Designing a minibinder against a DUF86 protein

The target is a bacterial DUF86 domain-containing protein.

Target sequence: MSTQDKDISIYFKHIKDSCNRIGRFIRGVSYSKLLGDELIQNAVIRQLEVIGEATRQIPQEVRAKYKQVNWDDIVGMRDKLVHDYIGVDLEVVWKASTTDVPILRKLILKILKEDFI

Starting binder sequence: SLEDLLAILDRERDRFDLAFMRYQELVDRTGDEGSPPAQRLRRQLYAIFLIRRALERVVRERERREARQ

A model of the two together, with the target as the first chain:
């Protein structure tokens, strides 16, 4: 495994770790609880931003190898989450946390196991 | 530097994650978000959250400057 492969695997591991954290943060949490708890909101939103940043660090030619991952949605998530004057769209946060992140986690684990072990 | 700020932010993220997990475990075990131990953990979480929020704003501003170059 080359030095470049080790550097790239770090970003996949960061995505995995953030996905795992989101899962822990929302375990047993209803949508109504998310709307009412600023600490849960910010815990989740921050990890979604970390996922987007880590994805941007993965070179485009590497991302192109894994077409099963919807990279454009992940990179664009940061823009969807933040509104300068209104704040964050919590419906988007909820959907990402409960639907998109579990799917992403499974795909990242497969990539790490198959291509970086 | 931006790299230094990101490292500090990462450490505060880890502190928040650990504290949030402890808070959730306590509330799950007791069923009581209002207990004194739960309230103490929430105060710690809020302090960490405020630090992260301030760091996030500084990092975001630094990223905007670098994007303009």
């Amino acid at each position: 495994m080359s030095t470049q492969d080790k550097d790239i695997s770090i970003y996949f591991k960061h995505i995995k770790d953030s996905c795992n954290r989101i899962g822990r943060f929302i375990r047993g949490v209803s949508y109504s609880k998310l709307l009412g708890d600023e600490l849960i909101q910010n815990a989740v939103i921050r990890q979604l931003e970390v996922i987007g940043e880590a994805t941007r660090q993965i070179p485009q030619e590497v991302r192109a190898k894994y077409k099963q991952v919807n990279w454009d949605d992940i990179v664009g998530m940061r823009d969807k989450l933040v509104h300068d004057y209104i704040g964050v769209d919590l419906e988007v946060v909820w959907k990402a946390s409960t639907t998109d992140v579990p799917i992403l986690r499974k795909l990242i684990l497969k990539i790490l196991k198959e291509d970086f072990i | 530097s931006l790299e230094d700020l990101l490292a500090i932010l990462d450490r505060e993220r880890d502190r928040f994650d650990l504290a949030f997990m402890r808070y959730q475990e306590l509330v799950d075990r007791t069923g009581d978000e209002g207990s004194p131990p739960a309230q103490r953990l929430r105060r710690q979480l809020y302090a960490i959250f405020l630090i992260r929020r301030a760091l996030e704003r500084v990092v975001r501003e630094r990223e905007r400057r670098e994007a303009r170059q």

All structures and binding effects described here are computed, and only experiments could confirm them.

What does R60Y, in the binder's second helix, do? The replacement is predicted to leave binding about the same. The starting design has no reliable placement on the target, and the new tyrosine finds no consistent partner there. The starting design remains the baseline, the best design so far, on which each step builds.

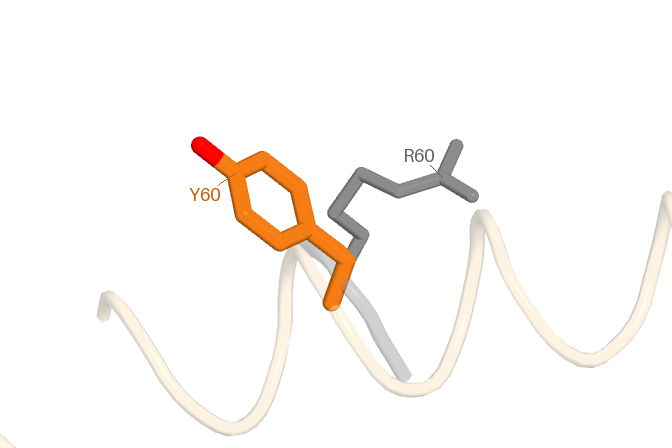
R60Y, with the old binder laid onto the new pose and the old side chain gray, the new one orange and target residues blue in the close-ups, though none is near enough to draw here. Here and below, any dashes link polar atoms that lie close in one sampled model; only those that persist from model to model count as bonds in the text.

How does L45Q, in the same helix, compare? It is predicted to weaken binding, so leucine stays. A hydrophobic side chain becomes polar, but neither design settles into a dependable position, so contacts cannot explain the loss.

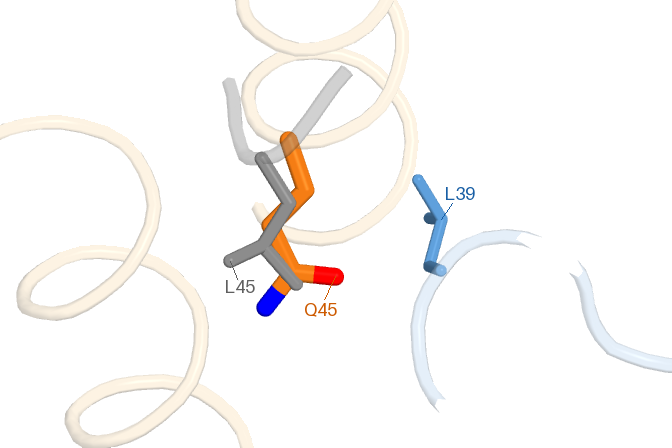
L45Q with target L39.

What about R13L, in the binder's first helix? Predicted binding hardly changes, and the replacement is set aside. Exchanging a positive charge for a hydrophobic group leaves the binder's placement uncertain.

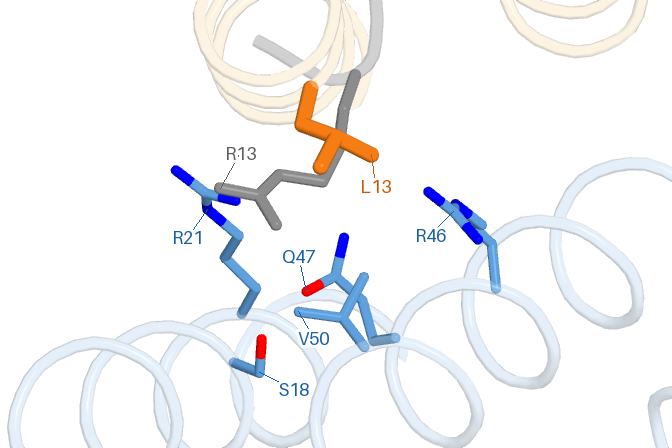
R13L with target S18, R21, R46, Q47 and V50.

And R13I? This too is predicted to make little difference. Isoleucine branches closer to the backbone than leucine, but it likewise yields no trustworthy arrangement, and R13 stays.

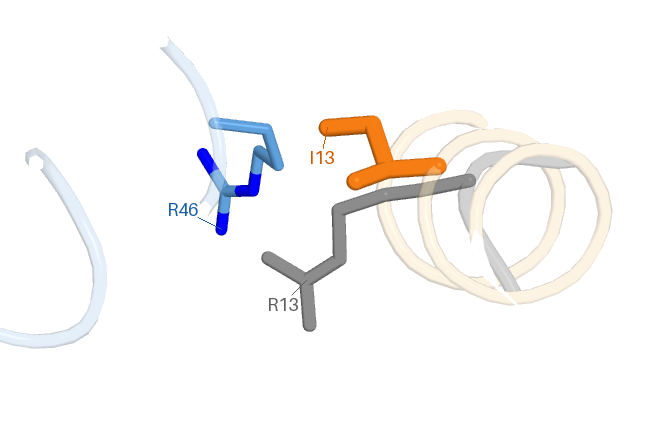
R13I with target R46, the old binder laid onto the new pose.

What happens with F49L, in the second helix? This step is predicted to strengthen binding. The previously unsettled binder now takes a defined position, with L49 resting against target E38 and N42. The smaller, more flexible leucine may fit beside these polar residues more easily than a rigid ring. F49L joins the baseline.

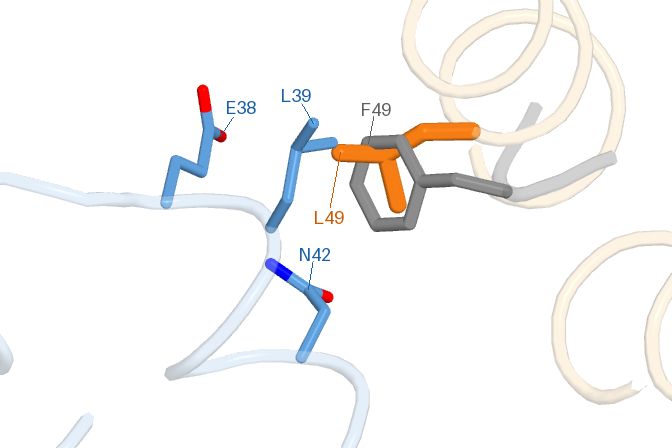
F49L with target E38, L39 and N42.

How does F16I, in the first helix, fare? It is predicted to weaken binding greatly and is dropped. The binder's F16 lies against target L39, N42 and A43, whereas the isoleucine variant cannot be placed with confidence. Hydrophobic character alone seems insufficient, and a branch near the backbone may be the wrong shape.

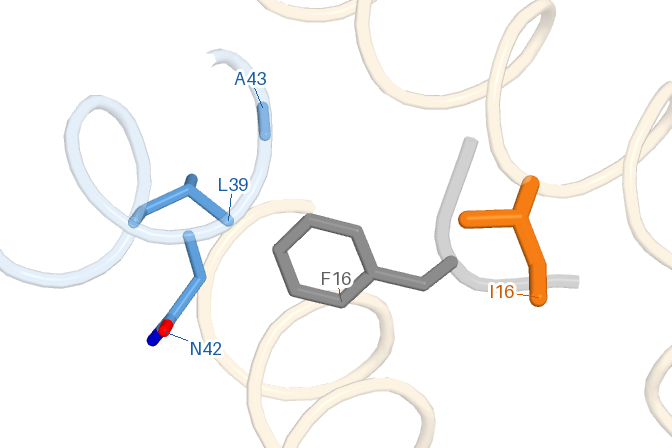
F16I with target L39, N42 and A43.

What does F16R do at the same position? Again, the prediction is much weaker binding, and F16 stays. The ring's contacts with target L39, N42 and A43 give way to an uncertain placement. A positive charge plausibly suits neither this partly hydrophobic patch nor the nearby target R46.

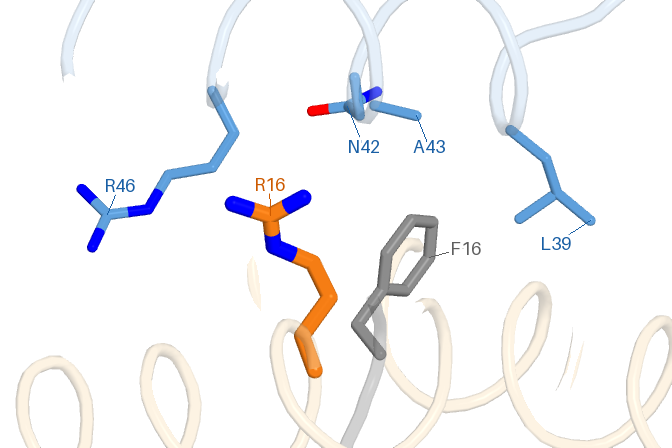
F16R with target L39, N42, A43 and R46.

What follows from D17E, one residue along? Binding is predicted to strengthen. The binder's D17 only grazes target R21, R46 and Q47. E17 lies against R21, forms a salt bridge with it and hydrogen-bonds to Q47. Since the charge is unchanged, the extra methylene probably supplies the reach these interactions need. The baseline now carries F49L and D17E.

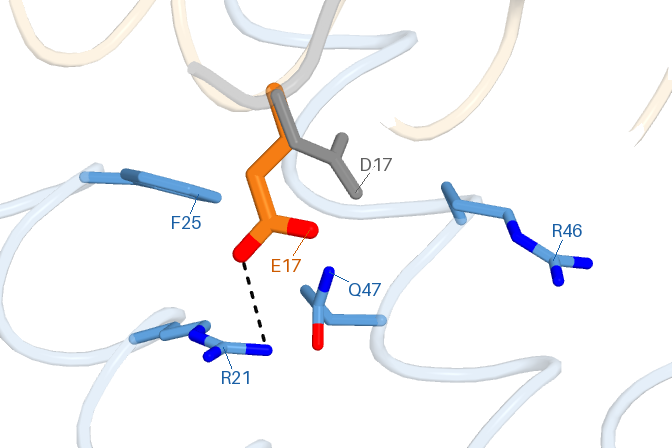
D17E with target R21, F25, R46 and Q47.

How does F16Q compare with this baseline? It is predicted to leave binding roughly unchanged and is not adopted. Glutamine merely brushes target L39, giving up the ring's close fit against L39, N42 and A43, so the contacts do not explain the tolerance. A neutral side chain with no branch near the backbone may be easier to accommodate than isoleucine or arginine. However, those were tried before E17 arrived, which could also matter.

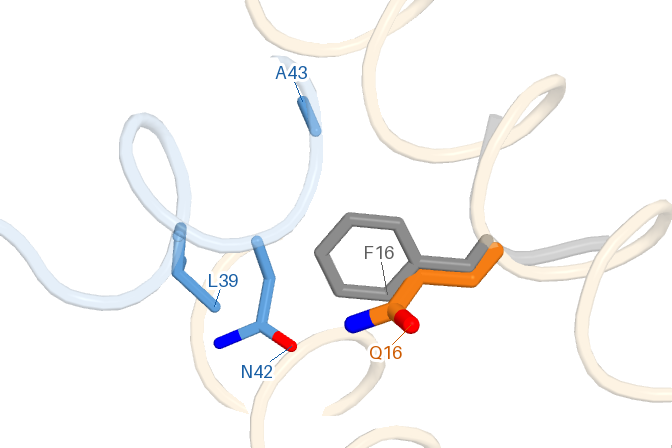
F16Q with target L39, N42 and A43.

What is the effect of R42I, in the second helix? This replacement is predicted to weaken binding, so it is discarded. The binder's R42 forms a salt bridge with target D37 and leans on target L39. Isoleucine keeps the L39 contact but cannot pair with D37, which suggests that the charge contributes.

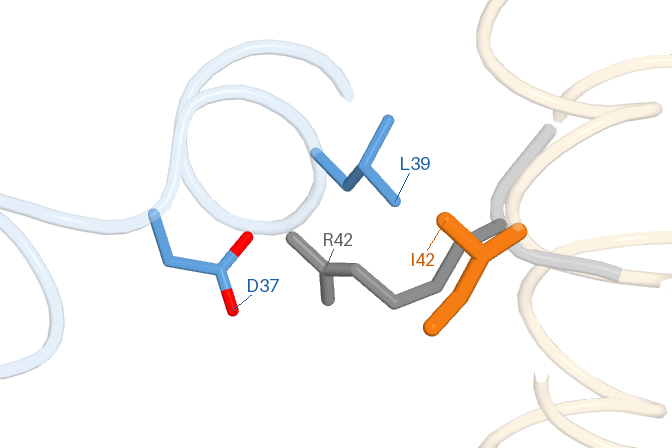
R42I with target D37 and L39.

And R42Y? It is predicted to weaken binding sharply, and R42 stays. Arginine's contacts with target D37 and L39 are replaced by an unreliable placement of the whole binder. Tyrosine also lacks the positive charge, and its bulky ring may add a problem of fit.

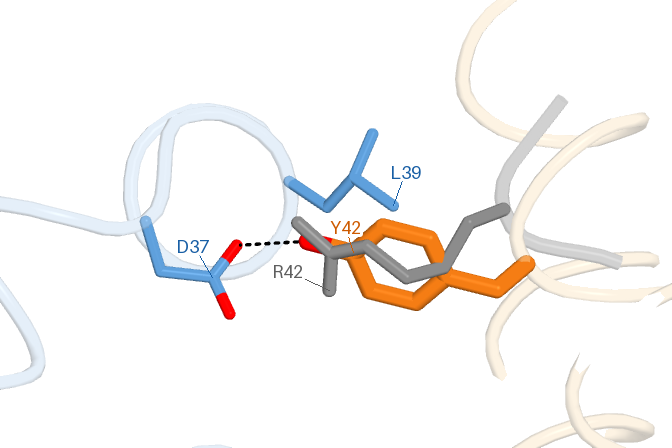
R42Y with target D37 and L39.

What happens with E17R, back in the first helix? A large weakening of binding is predicted, and the baseline stands. Glutamate's salt bridge to target R21 and hydrogen bond to Q47 are gone, and no dependable arrangement emerges. Reversing the charge beside target R21 and R46 probably turns attraction into repulsion.

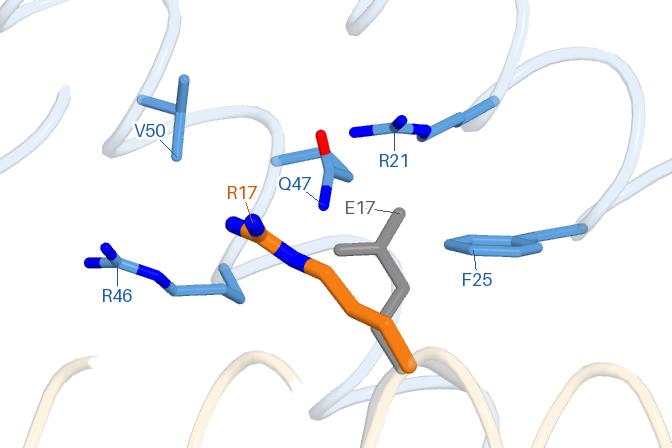
E17R with target R21, F25, R46, Q47 and V50, the variant laid onto the earlier design's pose.

How does R13L fare on the present baseline? This time it is predicted to weaken binding greatly, and it is rejected. The binder's R13 rests against target R46 despite their like charges. Leucine keeps that contact and removes the apparent repulsion, so the contacts do not account for the loss. The earlier neutral results at this position came from a binder with no settled placement, which may have had little to lose.

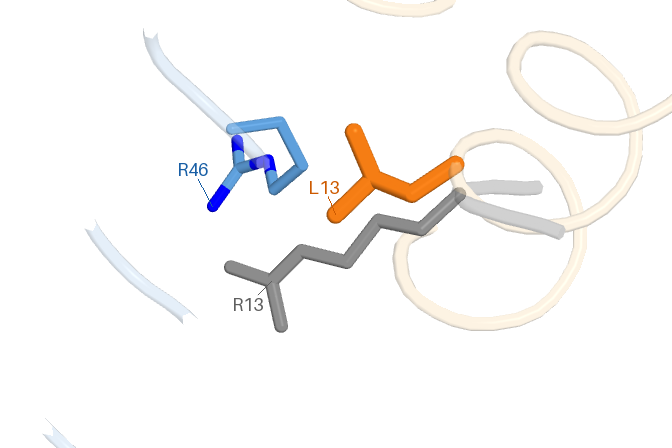
R13L with target R46.

What about E17K? Binding is predicted to weaken severely, so E17 stays. Lysine cannot reproduce glutamate's pairing with target R21, and the binder's position becomes uncertain. Together with the aspartate and arginine results, this suggests that position 17 needs both negative charge and sufficient length.

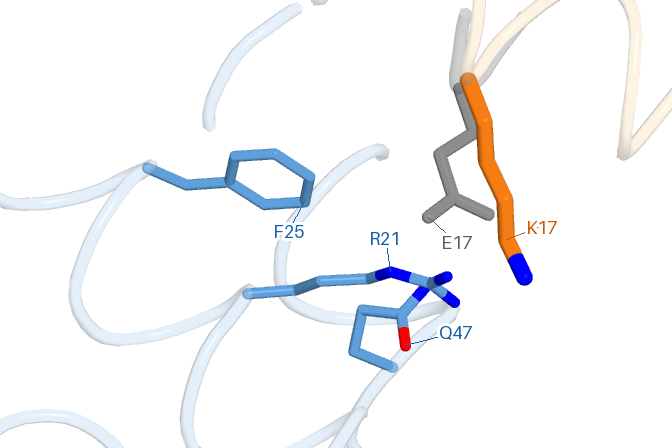
E17K with target R21, F25 and Q47, the variant laid onto the earlier design's pose.

What does Q24K, farther along the first helix, do? It is predicted to strengthen binding greatly. The binder's Q24 touches target F25 and hydrogen-bonds to its backbone. K24 keeps the F25 contact, also lies along target R24, and hydrogen-bonds to the backbone of target R27 instead. Lysine's longer chain probably covers more surface while its amino group reaches a loop carbonyl, so a positive residue can suit even this arginine-rich region. Q24K enters the baseline.

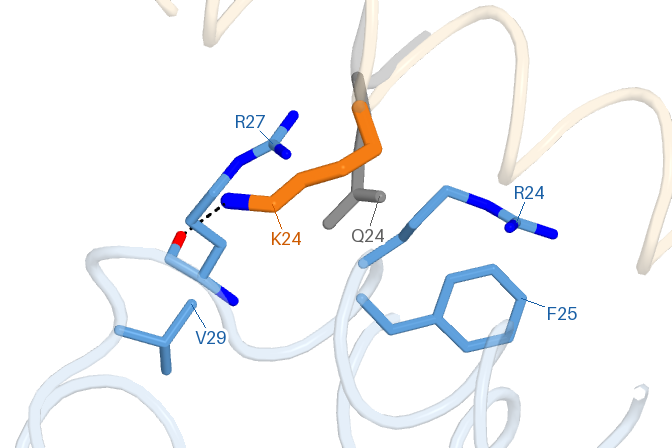
Q24K with target R24, F25, R27 and V29.

How does F20V, in the same helix, compare? It is predicted to weaken binding substantially and is not kept. The binder's F20 spans target F25, L39, I40 and A43, while valine reaches only F25 and A43. The surrounding interface shifts too. Binder E17 loses its salt bridge and packing with target R21, and binder K24 leaves target R24. Binder M21 gains contact with both arginines and binder E25 pairs with target R24, but these gains evidently fail to compensate. The large ring probably both fills a hydrophobic patch and positions the helix.

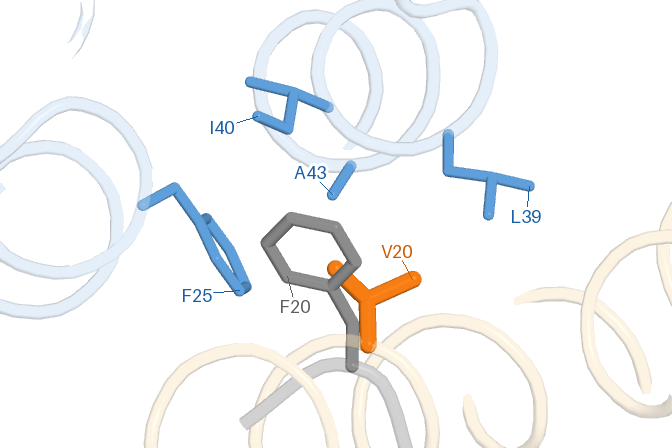
F20V with target F25, L39, I40 and A43.

The best design overall carries F49L, D17E and Q24K. It has a confidently modelled interface and is predicted to bind far more strongly than the starting design.

Final binder sequence: SLEDLLAILDRERDRFELAFMRYKELVDRTGDEGSPPAQRLRRQLYAILLIRRALERVVRERERREARQ

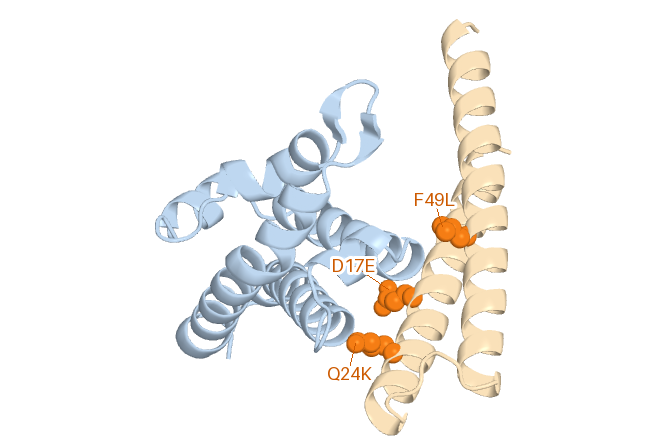
The whole final complex, with the target pale blue, the binder pale orange and side chains that differ from the start shown as orange spheres.

What, then, does this target want from a binder? The predictions favor a large hydrophobic side chain at binder position 20, where phenylalanine covers target F25, L39, I40 and A43. Around it, they favor glutamate at 17 to reach target R21 and Q47, lysine at 24 to reach the backbone of target R27, and arginine at 42 to pair with target D37. Leucine is preferred to phenylalanine at 49, beside target E38 and N42, and to glutamine at 45, which meets target L39 in the final model. Position 16 accepts phenylalanine or glutamine, and R13 is worth keeping despite its like-charged neighbor.

Other contacts in the final model were never varied, so their importance is unknown. Binder M21 and Y46 touch target F25 and L39 respectively, binder E33 and R53 form salt bridges with target K33 and E38, and binder R52 hydrogen-bonds to target N42.

The predictions argue against shrinking F20 to valine, placing a positive charge at 16 or 17, using isoleucine at 16, or giving up the arginines at 13 and 42 for the uncharged residues tried there.